Interviewer: At the centre of this site is an isoleucine, set on a strand between a lysine and an arginine. It belongs to Doc, the death on curing toxin of Methylovulum miyakonense, and the binder is an 80-residue helical miniprotein.

The target's sequence is MVNKIYLAQIYFTDLSAYKIRPILVIKELDNDCICLQLTSQYRDNRIKLTNDDLIDGILKTDSLIIVPKNFTLHKTVLKRYIGEIKREKAVDIYKNFCKEIGCNK

The binder starts as GRKEFETADEVEQEAWDLFNSGRFDSRENLAEIRRLYRLFVRFARRERRRGEISSDEAEDAVISFSYLIDDMTERFLRRQ

Modelled complex:
Amino acid sequence: MVNKIYLAQIYFTDLSAYKIRPILVIKELDNDCICLQLTSQYRDNRIKLTNDDLIDGILKTDSLIIVPKNFTLHKTVLKRYIGEIKREKAVDIYKNFCKEIGCNK
Amino acid sequence: GRKEFETADEVEQEAWDLFNSGRFDSRENLAEIRRLYRLFVRFARRERRRGEISSDEAEDAVISFSYLIDDMTERFLRRQ
């Protein structure tokens, strides 16, 4: 599951409704995964992700990974596989995530 | 009787119910998939105009929903 992109059902706020979003799994736990959200909306601190960064699958549009916002999701809410990112891109994303949460000075 | 919807979220929930049912391999289900896509886009745009969601959220919602619709459509075509 790690470094794979899935379409997932997520609750964002008061648990009033599901929202569907593409997410990247960065860590697998026992029954859950730690995930980062994909967006089409550019911002300076977001990490570009394009089809050139995939080893498998297809993105419908050039995307960005939102950091440091993350989700712990139950594996059952990961509904459809979209693709898998290259290892060098995964390393880049992990470094930026760590930077944004203050792991690096 | 077709179901009537008030919001993009309701349309999305119906699409998930159809997806989870595994019965998207009939001509009727393909027509329903296409109807749900059109309704979702319409409602997302209306909700954006009313300020109920941001433009960024509306765009991401439509792209995310299109992933689901395309997957369902592909499954239908493979079973033809």

How do they meet?

Designer: All structures and binding effects here are model predictions, and experiments might disagree. The binder's first and third helices converge on that isoleucine, target Ile20, while acidic side chains reach target Lys19, Lys60 and Arg80. Each candidate is compared with the reference, the best design so far.

Interviewer: Take Glu12→Gln/Asp60→Gln/Leu68→Ile/Asp70→Asn. Binder Glu12 and Leu68 touch target Ile20, Asp60 hydrogen-bonds to target Thr39 and Ser40, and Asp70 pairs with target Lys60. True or false: this candidate would outperform the start?

Designer: False, it is predicted to underperform badly, with no reliable placement on the target. Removing three negative charges opposite a basic surface may contribute, but no edit can be singled out.

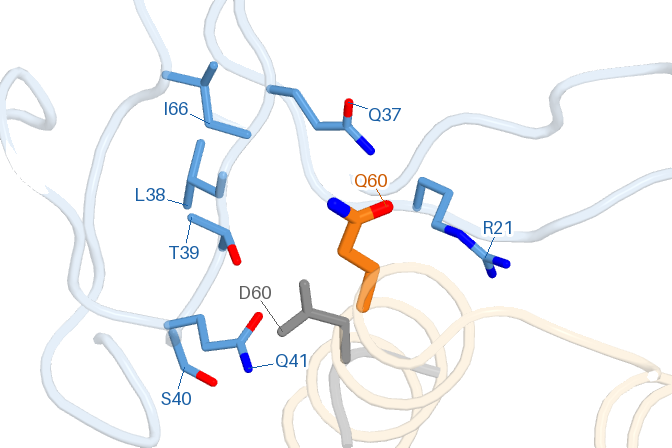
Binder Asp60→Gln, with the old side chain gray, the new one orange, and target residues including Thr39, Ser40 and Gln41 blue. Throughout, dashed lines are the polar contacts of just the one model drawn; the text goes by what most predictions agree on, which may be fewer bonds.

Interviewer: Now Glu12→Thr/Phe19→Tyr, in the first helix. Glu12 hydrogen-bonds to target Ile20's backbone, and Phe19 rests against target Arg80. Briefly, what happens to binding?

Designer: Predicted binding improves, and this becomes the reference. Thr12 touches Ile20 without that hydrogen bond, Tyr19 lies against target Lys79, and binder Trp16 gains target Ala8. A shorter side chain at 12 may let the helix settle better, though either edit could be responsible.

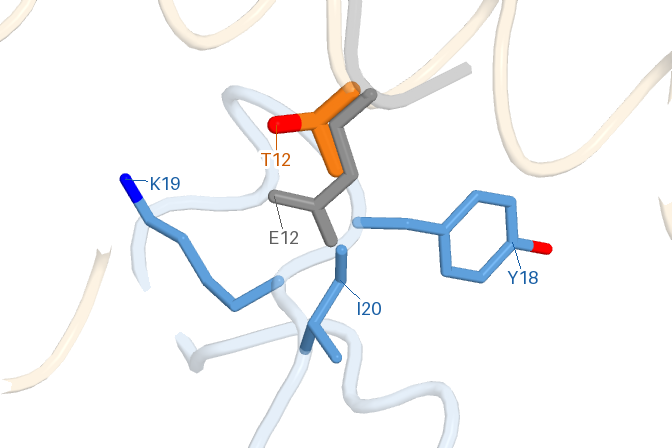
Glu12→Thr beside target Tyr18, Lys19 and Ile20.

Interviewer: Binder Asp56, in the third helix, touches target Gln41 and forms a salt bridge with target Arg43. Would Asp56→Gln change binding?

Designer: Yes, it is expected to bind more weakly. Gln56 gains a backbone hydrogen bond to Gln41 but loses the bridge. The longer side chain may fit poorly against this loop.

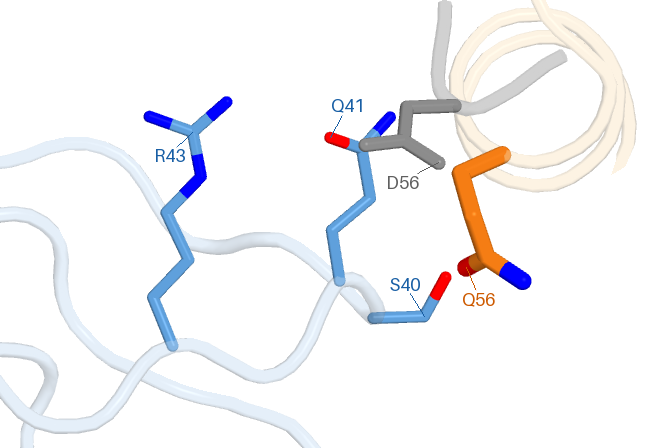
Asp56→Gln near target Ser40, Gln41 and Arg43.

Interviewer: Consider Glu59→Leu/Phe65→Ser/Tyr67→Leu/Asp71→Gly. Glu59 hydrogen-bonds to target Gln41, Phe65 touches target Ile20, Tyr67 lies among target Leu7, Lys60 and Ile82, and Asp71 pairs with target Arg80. Is it correct that this outperforms the reference?

Designer: Incorrect; the prediction is far worse and the binding position uncertain. Stripping two aromatic rings and a salt bridge together probably leaves the third helix too little grip.

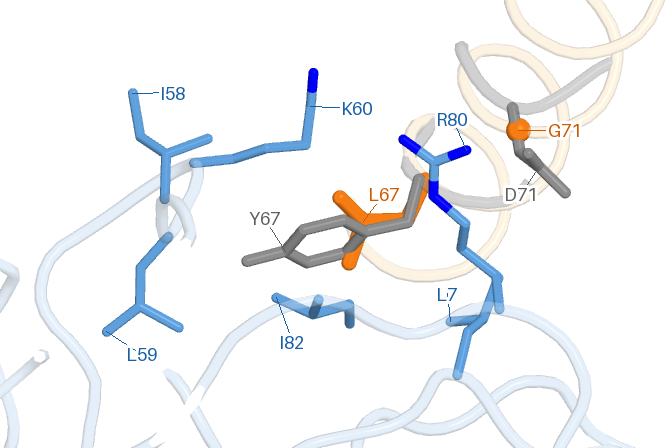
Tyr67→Leu/Asp71→Gly, overlaid on the reference pose near target Leu7, Lys60, Arg80 and Ile82.

Interviewer: In Glu57→Trp/Glu59→Asn/Asp70→Gly/Glu74→Phe, the original residues reach target Arg21, Gln41, Lys60 and Arg80, respectively. True or false: the candidate would bind better?

Designer: False, computed binding falls sharply, and no convincing complex emerges. The acids that paired with Arg21, Lys60 and Arg80 are gone, which suggests that these charges matter collectively.

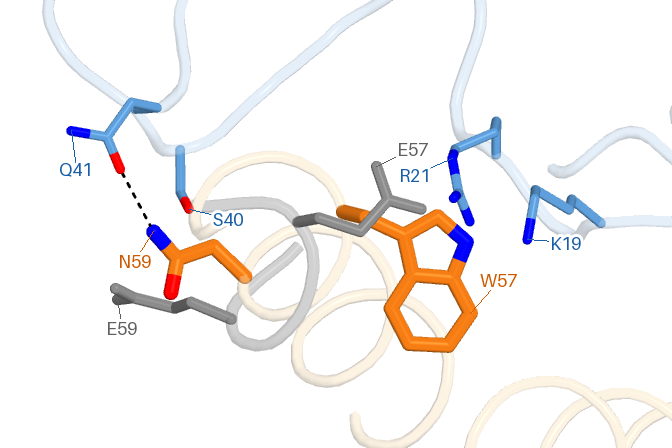
Glu57→Trp/Glu59→Asn near target Lys19, Arg21, Ser40 and Gln41.

Interviewer: Binder Tyr19 leans on target Lys79. In brief, Tyr19→Glu and binding?

Designer: No real effect is predicted, so Tyr19 stays. Glu19 forms a salt bridge with target Arg80, while binder Glu74 loses its own. Exchanging partners may bring no net gain.

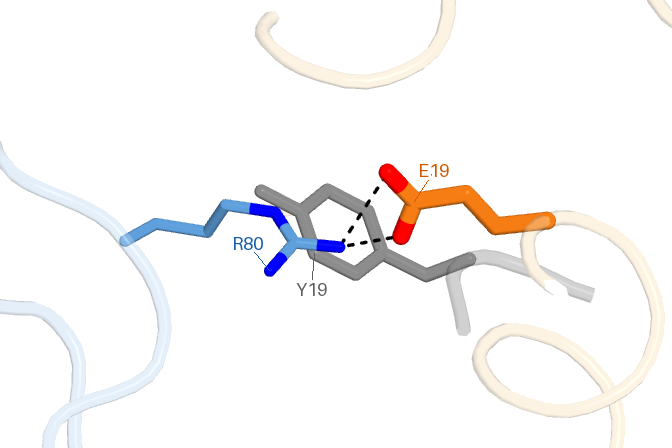
Tyr19→Glu beside target Arg80, with the earlier binder overlaid on the new pose.

Interviewer: Binder Arg79, at the end of the third helix, makes no lasting contact with the target. Would Arg79→Ser make any difference?

Designer: Yes, modelled binding is stronger, and this is the new reference. Ser79 makes no lasting contact either. Elsewhere, binder Trp16 gains a hydrogen bond to target Lys19's backbone, and binder Asp56 loses its bridge to target Arg43. Less positive charge may suit this basic site, but local contacts don't explain the gain.

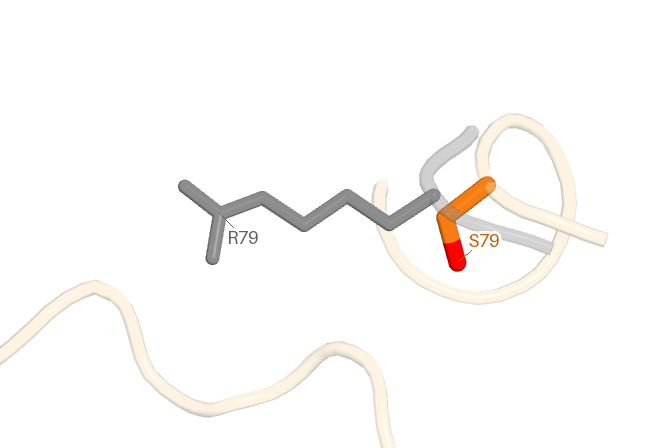
Arg79→Ser, with no target residue near enough to draw.

Interviewer: Next is Leu30→Ala/Asp56→Gly. Leu30 sits in the second helix, off the interface, and Asp56 touches target Gln41. Is it correct to expect an improvement?

Designer: Incorrect; it is predicted to underperform. Gly56 only grazes Gln41, and binder Trp16 and Asn20 lose hydrogen bonds to target Lys19 and Lys79. Trimming Leu30 might loosen the binder's fold, but the edits aren't tested separately.

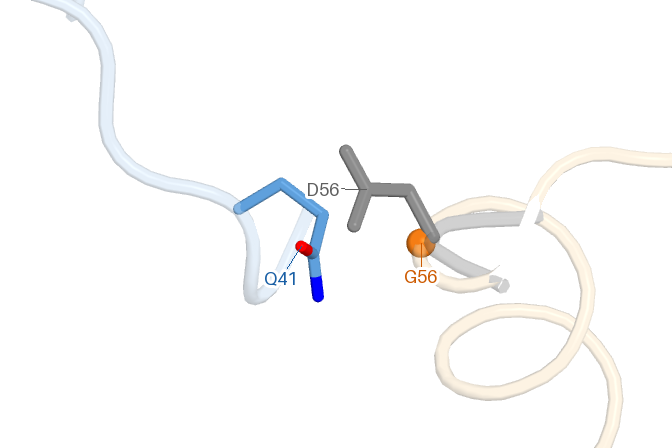
Asp56→Gly beside target Gln41.

Interviewer: Binder Trp16 spans target Leu7, Ala8, Gln9, Ile20 and Lys79, and hydrogen-bonds to target Lys19's backbone. True or false: Trp16→Leu would beat the reference?

Designer: False, the two are predicted to tie, and Trp16 stays. Leu16 keeps Gln9 and Ile20 and adds target Tyr18, while binder Tyr19 finds target Arg80's backbone. A smaller hydrophobic group apparently suffices in this setting.

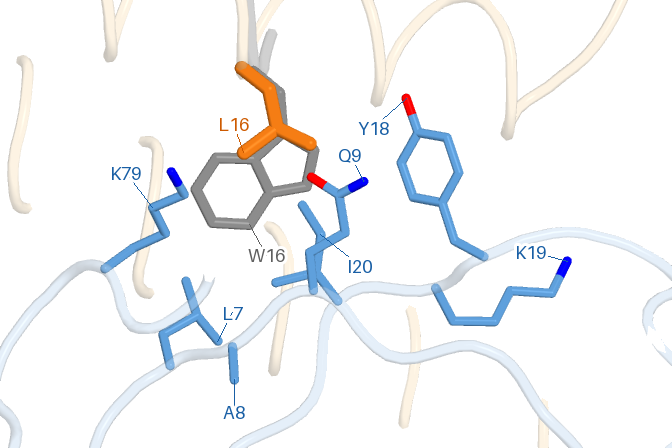
Trp16→Leu among target Leu7, Gln9, Tyr18, Ile20 and Lys79.

Interviewer: Binder Asp60 pairs with target Arg21 and hydrogen-bonds to target Thr39 and Ser40. What does Asp60→Gly do to binding?

Designer: Essentially nothing, by prediction, so Asp60 remains. Gly60 just brushes Ser40, but binder Asp56 gains a backbone hydrogen bond to that serine and binder Ile63 reaches target Lys60. These may compensate.

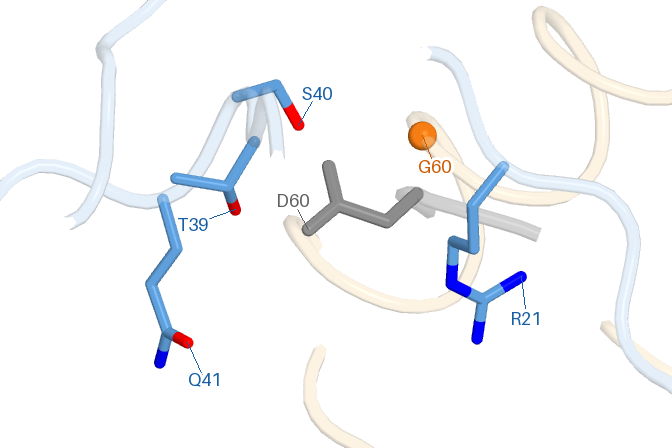
Asp60→Gly near target Arg21, Thr39, Ser40 and Gln41.

Interviewer: Asp56 touches target Gln41, Ile63 touches target Thr61, Asp70 pairs with target Lys60, and Arg75 has no regular partner. Would Asp56→Asn/Ile63→Val/Asp70→Val/Arg75→Leu alter binding?

Designer: Yes, it is computed to bind much more weakly. Asn56 keeps Gln41, but Val63 hardly reaches Thr61, and Val70 touches Lys60 without pairing with its charge. Looser packing and the missing salt bridge are both plausible causes.

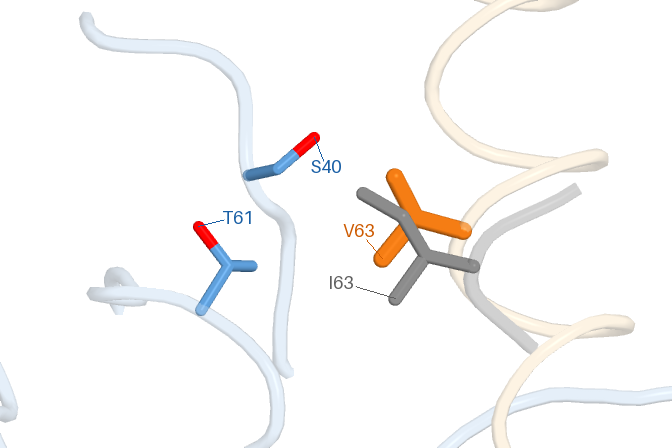
Ile63→Val near target Ser40 and Thr61.

Interviewer: Binder Asp71 lies against target Arg80 in a salt bridge. Is it correct that Asp71→Trp outperforms the reference?

Designer: Incorrect; the predicted loss is large. Trp71 touches target Lys79 and Arg80 but offers no opposite charge, and binder Trp16 and Asn20 lose their hydrogen bonds. The ring probably both removes a useful pairing and disturbs the neighbouring helix.

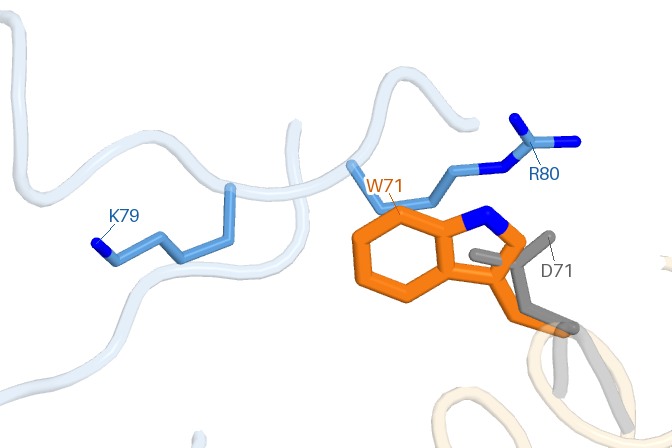
Asp71→Trp beside target Lys79 and Arg80.

Interviewer: Binder Phe40, in the second helix, touches target Tyr18, and binder Ser64 faces target Ile20. True or false: Phe40→Asp/Ser64→Met would come out ahead?

Designer: False, it falls far behind in the prediction. Asp40 leaves Tyr18, Met64 still touches Ile20, and binder Trp16 and Asn20 lose hydrogen bonds. Methionine may crowd the centre, or a charge at 40 may unsettle the fold.

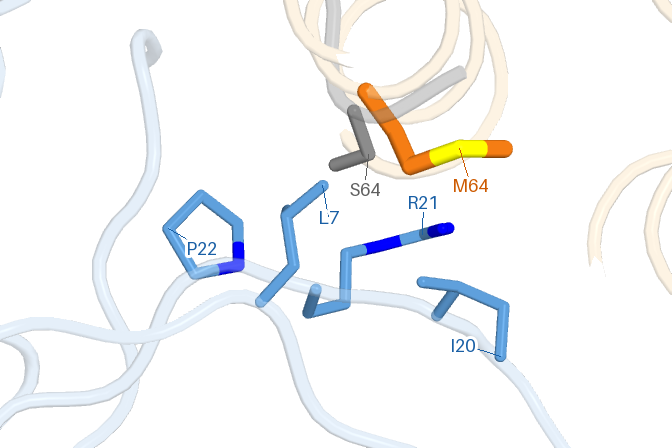
Ser64→Met among target Leu7, Ile20, Arg21 and Pro22.

Interviewer: Then Phe40→Trp/Tyr67→Asp. Phe40 meets target Tyr18, while Tyr67 contacts target Leu7, Lys60 and Ile82 and hydrogen-bonds to Lys60's backbone. Briefly, the effect?

Designer: It impairs predicted binding. Trp40 loses Tyr18. Asp67 forms a salt bridge with Lys60 but gives up Ile82 and the backbone bond. An extra charge pair may be poor compensation for a ring covering that hydrophobic patch, though Trp40 could share the cost.

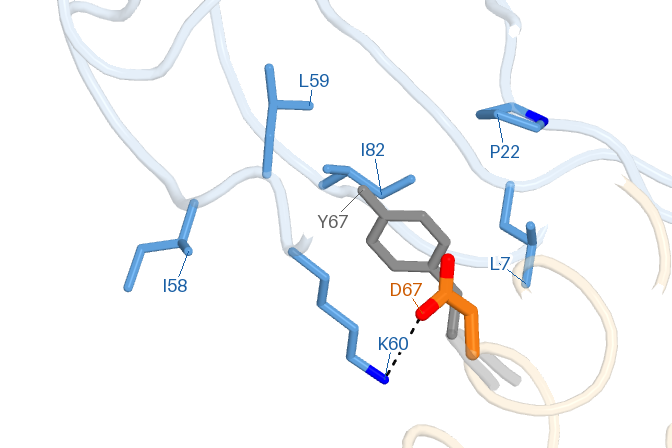
Tyr67→Asp near target Leu7, Lys60 and Ile82.

Interviewer: Binder Ala8 touches target Tyr18, and binder Asp60 engages target Arg21, Thr39 and Ser40. Would Ala8→Val/Asp60→Asn bind any differently?

Designer: Yes, far more weakly, according to the model. Val8 loses Tyr18. Asn60 still touches Thr39 and bonds to Ser40's backbone, but drops the salt bridge and the other hydrogen bonds. Since glycine is tolerated at 60, lost charge alone is an unlikely explanation; valine or asparagine may simply fit badly.

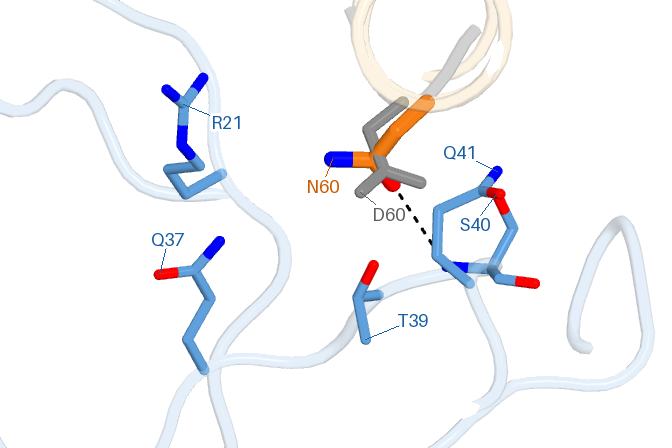
Asp60→Asn near target Arg21, Thr39 and Ser40.

Interviewer: Take Trp16→Leu/Ile53→Tyr/Ser64→Trp/Asp70→Phe. Trp16 and Ser64 meet target Ile20, Ile53 in a binder loop touches target Tyr18, and Asp70 pairs with target Lys60. Is it correct to say this does better?

Designer: Incorrect; it is predicted to do far worse, with no dependable docking. Leu16 alone is neutral, so suspicion falls on the added bulk, especially at 64, and the lost acid.

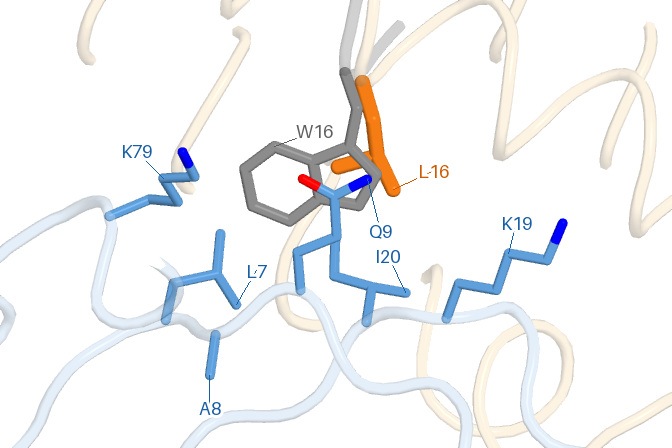
Trp16→Leu, overlaid on the reference pose near target Gln9, Ile20 and Lys79.

Interviewer: Now Phe43→Leu/Asp56→Gly/Glu59→His/Ser64→Ala. Phe43 is off the interface, Asp56 and Glu59 contact target Gln41, and Ser64 touches target Ile20. True or false: this would outperform the reference?

Designer: True, it is predicted to outperform it, and takes its place. Gly56 skims Gln41, His59 hydrogen-bonds to target Ser40, Ala64 sits against Ile20, and binder Ile63 gains target Lys60. Small, nonpolar alanine favors helices and plausibly suits that spot, but the credit belongs to the set.

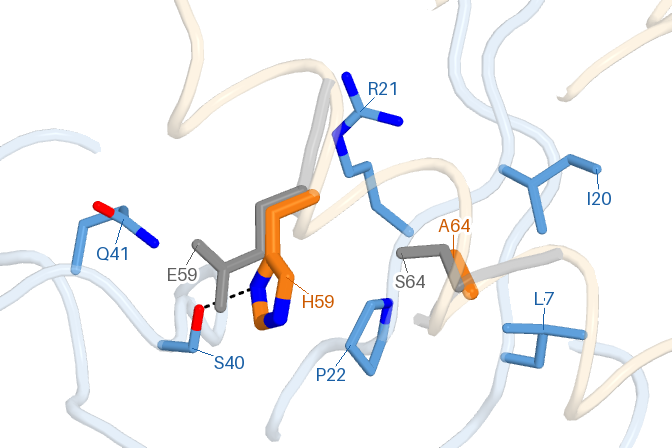
Ser64→Ala/Glu59→His near target Ile20, Pro22, Ser40 and Gln41.

Interviewer: Trp16 now covers target Ala8, Gln9, Ile20 and Lys79 and bonds to target Lys19's backbone, while Phe24, in a binder loop, has no stable target partner. In short, Trp16→Leu/Phe24→Asn and binding?

Designer: Expected binding weakens. Leu16 touches target Gln9, Tyr18 and Ile20, and Asn24 remains off the interface. Binder Thr12 loses target Lys19, and binder Phe65 loses Ile20. Given leucine's earlier tie, Asn24 or the changed surroundings may be responsible.

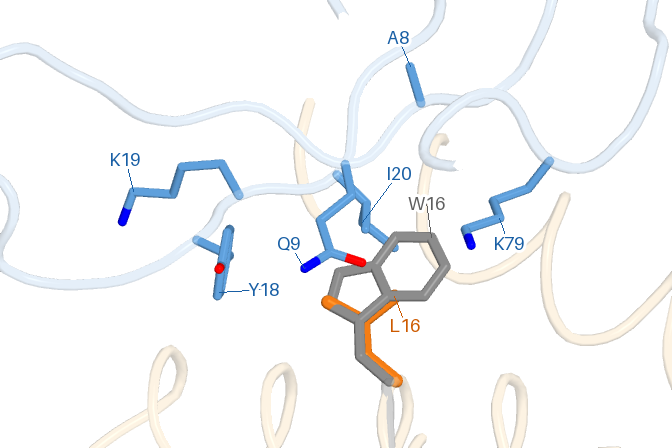
Trp16→Leu among target Ala8, Gln9, Tyr18, Ile20 and Lys79.

Interviewer: Which design is best overall?

Designer: The one carrying Glu12→Thr/Phe19→Tyr/Phe43→Leu/Asp56→Gly/Glu59→His/Ser64→Ala/Arg79→Ser. It is predicted to bind far better than the start, with a confidently modelled interface.

Its sequence is GRKEFETADEVTQEAWDLYNSGRFDSRENLAEIRRLYRLFVRLARRERRRGEISSGEAHDAVIAFSYLIDDMTERFLRSQ

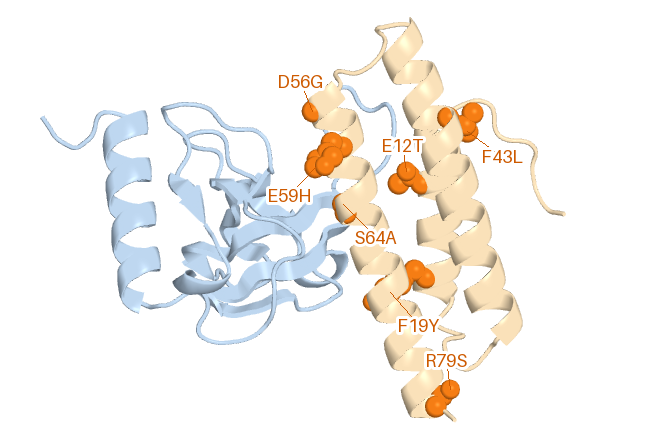
The final complex, with the target pale blue, the binder pale orange, and side chains that differ from the start as orange spheres.

Interviewer: So what does this target want from a binder?

Designer: The predictions favor a close, largely nonpolar fit around target Ile20, supplied by binder Thr12, Trp16, Phe65 and a small residue at 64, with Tyr67 covering target Leu7 and Ile82. Around that centre they favor acids facing the target's positive charges: Asp9 at Lys19, Asp70 at Lys60, and Asp71 and Glu74 at Arg80. Asp71 has the clearest support, while the case for positions 64, 67 and 70 rests on combined edits.

There is some latitude, since binder Leu16, Glu19 and Gly60 are each tolerated alone, and removing the positive charge at binder position 79 appears helpful. The predictions argue against bulk at 64 or 71, glutamine at 56, and stripping several of the acids that pair with the target's lysines and arginines.